Student: The target is the TnpV protein from a Clostridiaceae bacterium, possibly just one domain of it: MKTLFEESDGTYKTQNNYLISDLVLSTETELSLGKYAMIHRAYLEQHKRIVDNNLLASGKLDEYLYEIEQTALVKLKNITKQIAIKQGVTELLKVKDQIQWVRLINNIKNQAEEIIFSELIYK

The starting binder is a nanobody, numbered sequentially along its chain: QVQLQESGGGLVQTGGSLRLSCKASGRTSNIFRMAWSRQAPGKQREFVASINWALGTTYYSGSVKGRFTVSRDNAKETVYLQMNDLKPEDSAVYYCAATSGYSFGENIEDYEYWGRGTQVTVSS

The predicted pose of the binder on its target:
């Protein structure tokens, strides 16, 4: 998987001499899929079979999963920032007590991820 | 759980411009995509434009591409439709829509929440 993406400048999808990985995915959007897209696809397969079937039949599944992944990444960044502001976790704290800052940021990222799962991924 | 309220409709001459607004309220954090559709008398409701709430990526129907622009302001929980170079065939009731689930953007059947609509009338 890594070699096609890394050798092909990650953002281009027109190289027809590369093969899709052992999983059946479109080459045009496979390079953008990540953790959230894969978890969401598994959810669709288990709990939203009509939706999953419609996406497969229309040929739009990879494009949809790419959009889900990008949406999740943007939401993670924004929610983490919002919670950090509310809890007073600042760059000044990072300078004064880096270990505490890292602990607080990791807790905030976990909180943000839980929100993303409930609002976007497990729906 | 999401309520949508359109505003900004009215009467405008051919070639003119209008800006529609759609204020969202309720559980807006769950919104995945918002869209505009329209329905002229005697016609089926048709897709106009959509925007991914978090990413801001947009999609347009062919009939409005290049003339209409959809945008959003997440802080105000509002989506806008800037309509330029208006034509009589753009006359319709314009509806705001939202979905919290998956969406292709252009498929109006995917949208769960709908506003009451705002009338746009383009005179010759």

How does it sit?

Tutor: All structures and outcomes here are computed, and none has experimental support. The binder lies across a mostly helical surface. In CDR1, F32 rests against target Y64, E67, I68, T71 and L120, R33 forms a salt bridge with E67, and S29 hydrogen-bonds to K75 and E119. In CDR2, N52 hydrogen-bonds to target E67 and T71, while binder L55 meets Q70, T71 and V74. In CDR3, S100 hydrogen-bonds to target K123, Y102 covers V51, Y64 and the target's own L55, and F104 meets that leucine and K60.

Student: Each variant mutates the best binder so far, the incumbent. How does N30S, F32Y, S100I and I108L fare against the start?

Tutor: About equally in the prediction, so the start stays. Y32 adds a hydrogen bond to target E67 but leaves Y64. S30 gains a backbone bond to target K123, while I100, having no hydroxyl, keeps only its backbone bond there. Position 108 has no steady contact either way. Gains and losses may cancel.

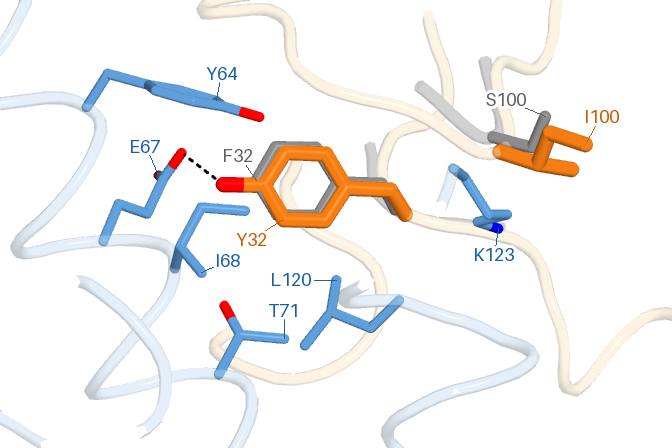
F32Y and S100I near target E67, T71 and K123, with old side chains gray, new ones orange and target residues blue. The close-ups each come from a single predicted structure, whose polar contacts are dashed; the description keeps to bonds found in a majority of the models.

Student: Do F32I, R33S, S103N and F104N make the binder less effective?

Tutor: Yes, far less by prediction, with no reliable placement on the target. The variant removes two contacting aromatic rings and the salt bridge to target E67, while S103 was only marginally involved. Those losses are plausible causes, but I can't separate them.

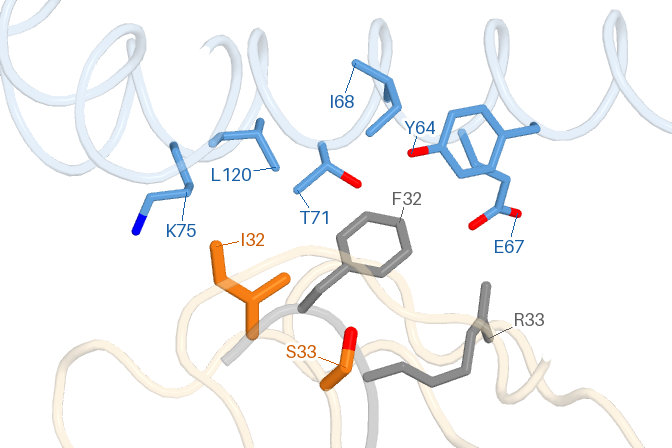
F32I and R33S near target Y64, E67, I68 and L120.

Student: Do F32D, L55N, T57V and G101L damage the interface?

Tutor: Yes, predicted binding suffers badly, and no convincing pose emerges. Binder F32 and L55 both supplied hydrophobic packing, which polar replacements would do poorly, and D32 would bring negative charge near target E67. T57 and G101 made little contact, though their mutations could also contribute.

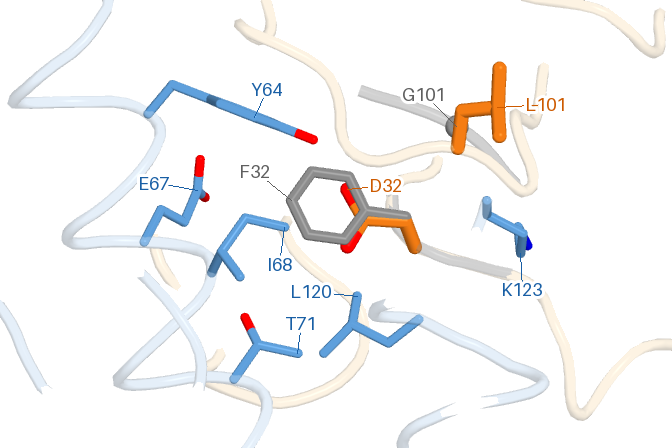
F32D and G101L laid onto the earlier pose, near target E67, I68, L120 and K123.

Student: Say whether Y102A with F104P raises binding.

Tutor: It does in the model, and this becomes the incumbent. P104 takes over the target patch that Y102 covered, V51, L55 and Y64, while A102 sits lightly beside H40, I68 and L120. Binder L55 trades target V74 for E67, and T57 gains a hydrogen bond to E67. The smaller pair may let CDR3 settle better, though neither earns the credit alone.

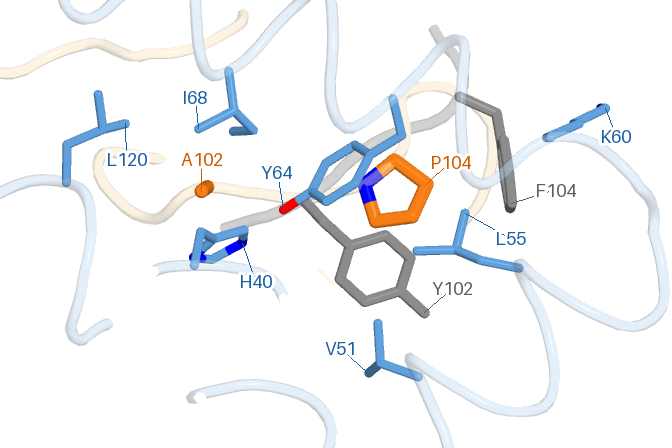
Y102A and F104P near target H40, V51, L55, Y64 and L120.

Student: How does A102F compare with that incumbent?

Tutor: It is predicted to fare far worse. The ring reaches target L44, V51 and K123, and the pose shifts, with binder N30 now against E119. The spot the alanine occupies seems too small for a ring, and the new contacts apparently don't compensate.

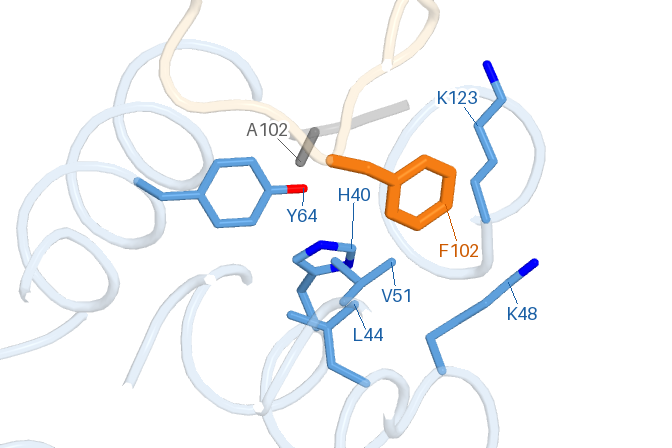
A102F near target L44, V51 and K123, with the old binder laid onto the new pose.

Student: Is the binder less effective with S100Q?

Tutor: No, it is expected to be about equally effective, and the incumbent stays. Q100 gives up the hydrogen bond to target K123 and only grazes E119, and binder T57 loses its bond to E67. Neither bond appears essential.

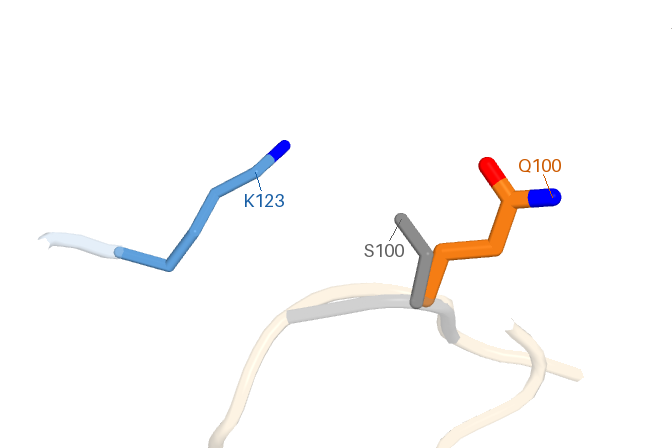
S100Q beside target K123.

Student: Would F32Y, S100I, A102Y and E106Y harm the interface?

Tutor: Yes, computed binding suffers. Y32 gains a hydrogen bond to target E67, but binder N52 and L55 stop packing against that residue. I100 loses the bond to target K123, Y106 loses a salt bridge to K60, and Y102 lies against Y64 and K123. Given A102F, I suspect the bulk at 102, without proof.

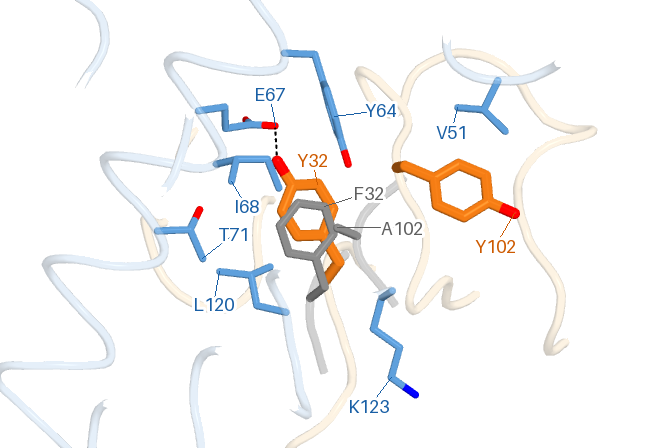
F32Y and A102Y near target Y64, E67, L120 and K123.

Student: Do N52D, S100G, P104S and E106D raise binding?

Tutor: They don't; predicted binding falls sharply, leaving no dependable pose. Binder N52 hydrogen-bonded to target E67 and T71, and aspartate swaps its donor group for a charge that should repel E67. The proline's packing and the serine's hydroxyl also go, and the acid that paired with target K60 shortens, so blame is uncertain.

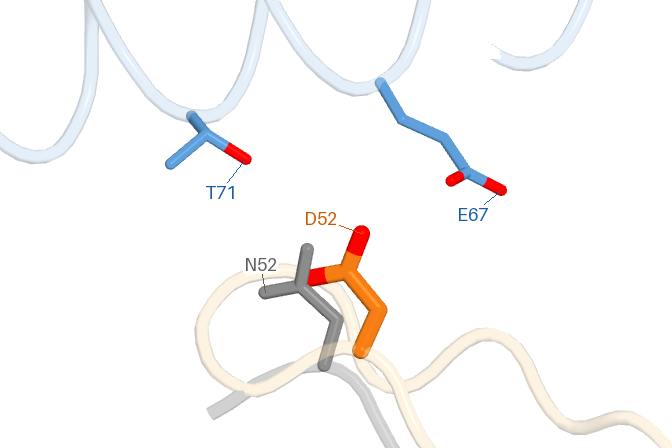
N52D beside target E67 and T71.

Student: How does the variant with F32K and Y59K fare?

Tutor: Worse, according to the prediction. K32 hydrogen-bonds to target Y64 and the backbones of L120 and K123, but abandons the ring's packing on I68 and T71. K59 gains a salt bridge with target E63, while binder S29 loses its bond to K75. The new polar contacts apparently don't repay those losses.

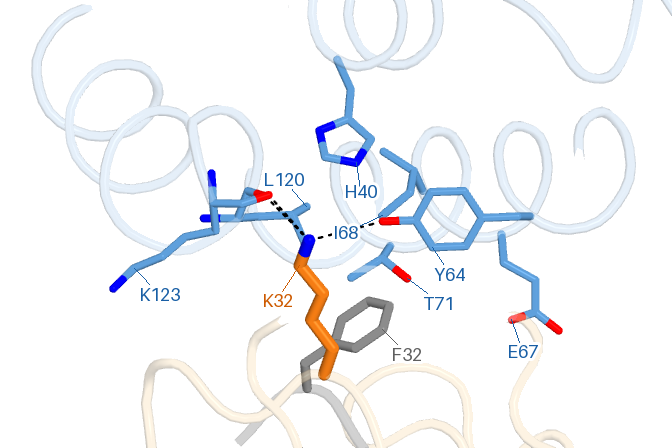
F32K near target Y64, I68, T71, L120 and K123.

Student: Do S100V and A102Y make the binder less effective?

Tutor: Yes, the model has it far less effective. V100 loses the hydrogen bond to target K123, and Y102 returns to V51, L55 and Y64, the patch that binder P104 covers in the incumbent. Since S100Q shed the same bond harmlessly, the tyrosine is the likelier cause, perhaps by competing with the proline.

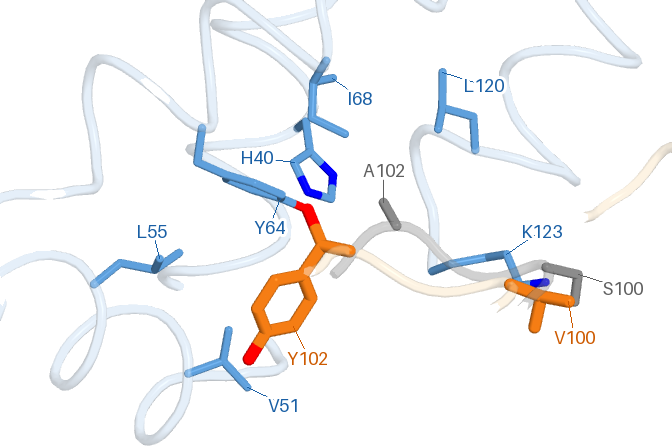
A102Y and S100V near target V51, L55, Y64 and K123.

Student: Does F32M alone damage the interface?

Tutor: Yes, severely in the prediction, which finds no trustworthy pose. Methionine is hydrophobic too, so the surface formed by target I68, T71 and L120 seems to need more than that, probably the broad, rigid face of a ring.

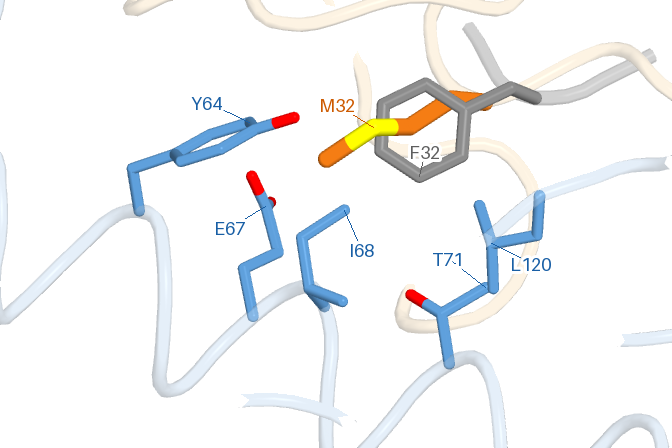
F32M near target I68, T71 and L120.

Student: Say whether A102G raises binding.

Tutor: It doesn't; modelled binding is about flat, so alanine stays. In place of alanine's faint contacts, G102 makes a backbone-to-backbone hydrogen bond with target L120. Close approach may matter more here than the methyl group.

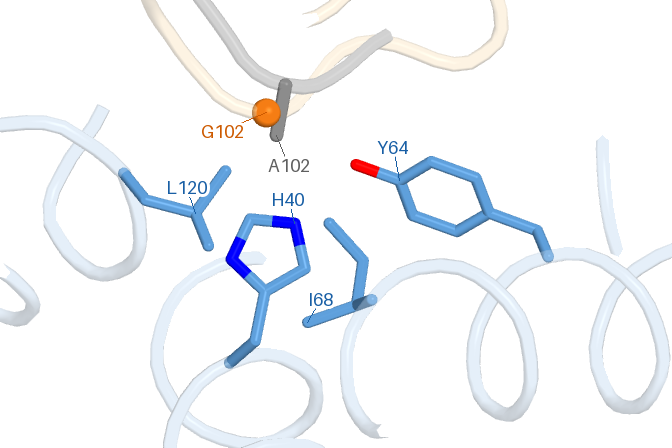
A102G near target H40, Y64, I68 and L120.

Student: How do R33E and S100N fare together?

Tutor: Far worse by prediction, with no credible placement. Binder R33 formed a salt bridge with target E67, and glutamate would turn that attraction into repulsion. S100, which bonded to target K123, has already tolerated one replacement, so the charge reversal is my main suspect.

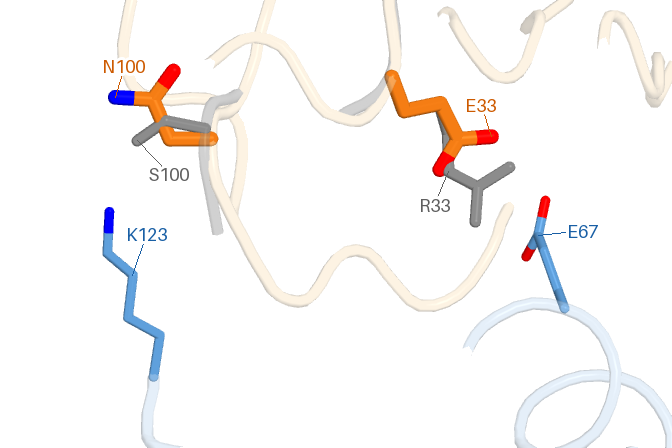
S100N and R33E laid onto the earlier pose, near target E67 and K123.

Student: Does A54D render the binder less effective?

Tutor: No, it is predicted to be far more effective, and it becomes the incumbent. In CDR2, A54 only brushed target T71 and V74, whereas D54 packs against V74 and K75 and forms a salt bridge with K75. Binder R27 also pairs with target E119, the I31 backbone bonds to K75, and A102 settles against H40, although N52's packing and T57's bond to E67 go. One complementary charge seems to seat all three loops more firmly.

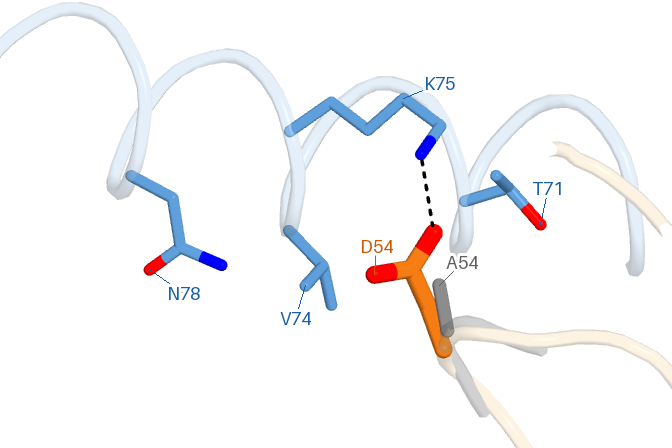
A54D near target T71, V74, K75 and N78.

Student: Do S29F, N30S, F32Y and E106Y hurt the interface?

Tutor: No, computed binding benefits, and all four carry forward. F29 keeps the backbone bond to target K75 and adds packing on I79, while Y32 preserves the contacts with I68, T71 and L120. S30 loses a bond to target E119, and Y106 only skims L55 and K60. Binder T57 regains E67, and P104 leaves Y64. The hydrophobic contact with I79 is an appealing explanation, but it isn't isolated.

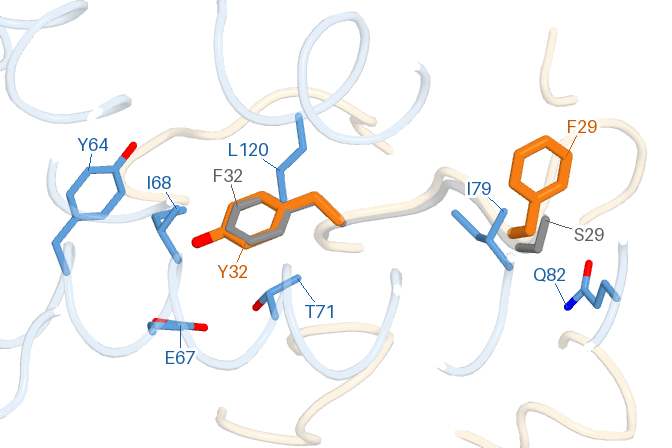
F32Y and S29F near target I68, T71, I79 and L120.

Student: Does A102L raise binding?

Tutor: It doesn't; the prediction is lower. Leucine keeps alanine's packing on target H40, I68 and L120, adding I121 and a backbone bond to Y64. However, the backbone bond to target L120 disappears, and binder F29 leaves I79. Despite new hydrogen bonds from Y32 and S100, the larger side chain probably disturbs the close fit.

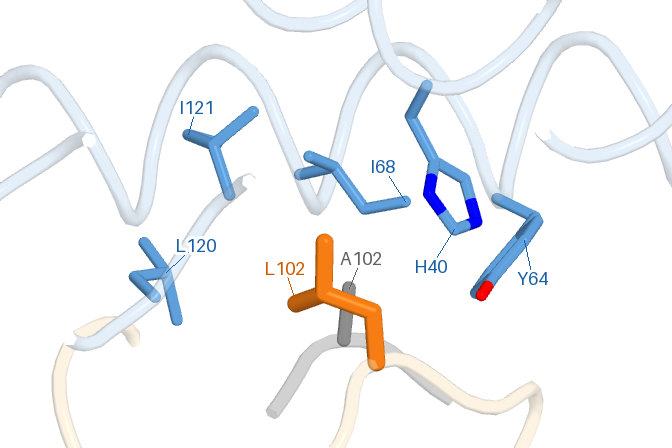
A102L near target H40, Y64, I68, L120 and I121.

Student: How does L55R with P104W compare with the incumbent?

Tutor: It fares far worse in the model, and no pose is convincing. Binder L55 lay against target E67, Q70 and T71, and P104 against target V51 and L55. Both replacements are bigger, one adds charge, and the other removes proline's backbone constraint. Either could spoil the fit.

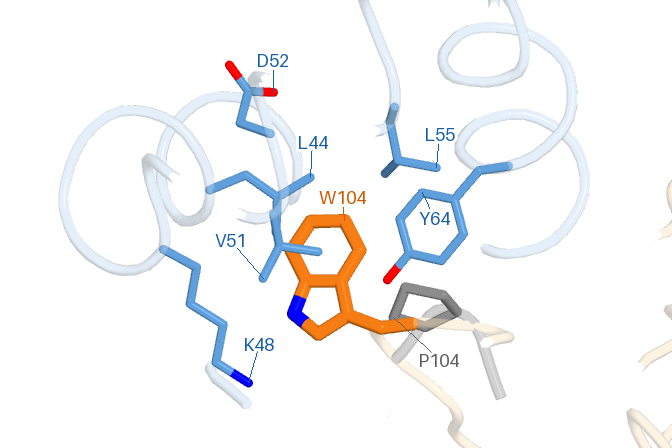
P104W near target V51, L55 and Y64.

Student: Is the binder less effective with S100N alone?

Tutor: No, it is predicted to be about equally effective, so serine stays. Both residues only graze target E119 and L120. That strengthens the case against R33E in the earlier pair, although the incumbent has changed since then.

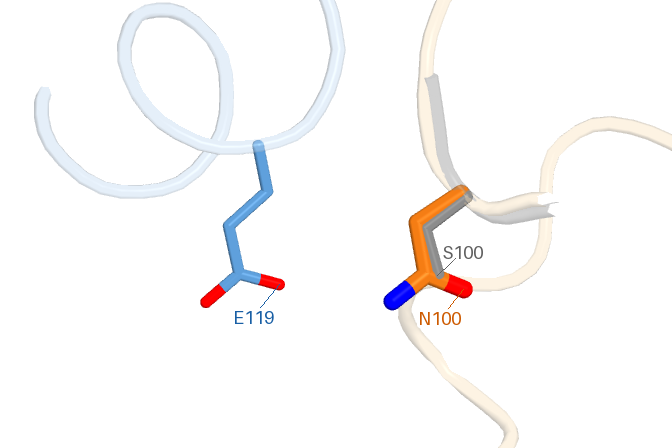
S100N beside target E119.

Student: Which design comes out best overall?

Tutor: The one carrying S29F, N30S, F32Y, A54D, Y102A, F104P and E106Y, predicted to be far better than the start and to have a confidently modelled interface: QVQLQESGGGLVQTGGSLRLSCKASGRTFSIYRMAWSRQAPGKQREFVASINWDLGTTYYSGSVKGRFTVSRDNAKETVYLQMNDLKPEDSAVYYCAATSGASPGYNIEDYEYWGRGTQVTVSS

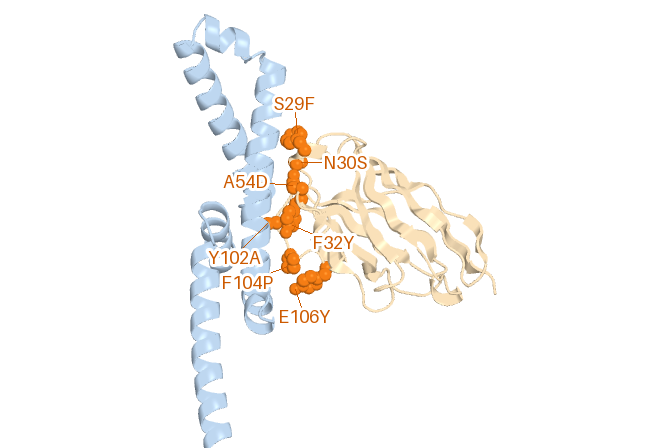
The whole final complex, with the target pale blue, the binder pale orange and side chains that differ from the start as orange spheres.

Student: So what does this target want from a binder?

Tutor: The predictions favor an aromatic ring, phenylalanine or tyrosine, at binder position 32, against target I68, T71 and L120. They favor complementary charges around it, most clearly D54 facing target K75, along with R33 facing E67 and R27 facing E119. The best design also keeps N52 bonding to target E67 and T71 and a leucine at 55, and has F29 against I79, though none of these is tested alone.

In CDR3 they favor alanine or glycine at 102, letting the backbone approach target L120, paired with a compact proline at 104 against target V51 and L55. Position 100 accepts serine, asparagine or glutamine. They argue against losing the ring at 32, adding bulk at 102 and, less directly, placing negative charge opposite target E67.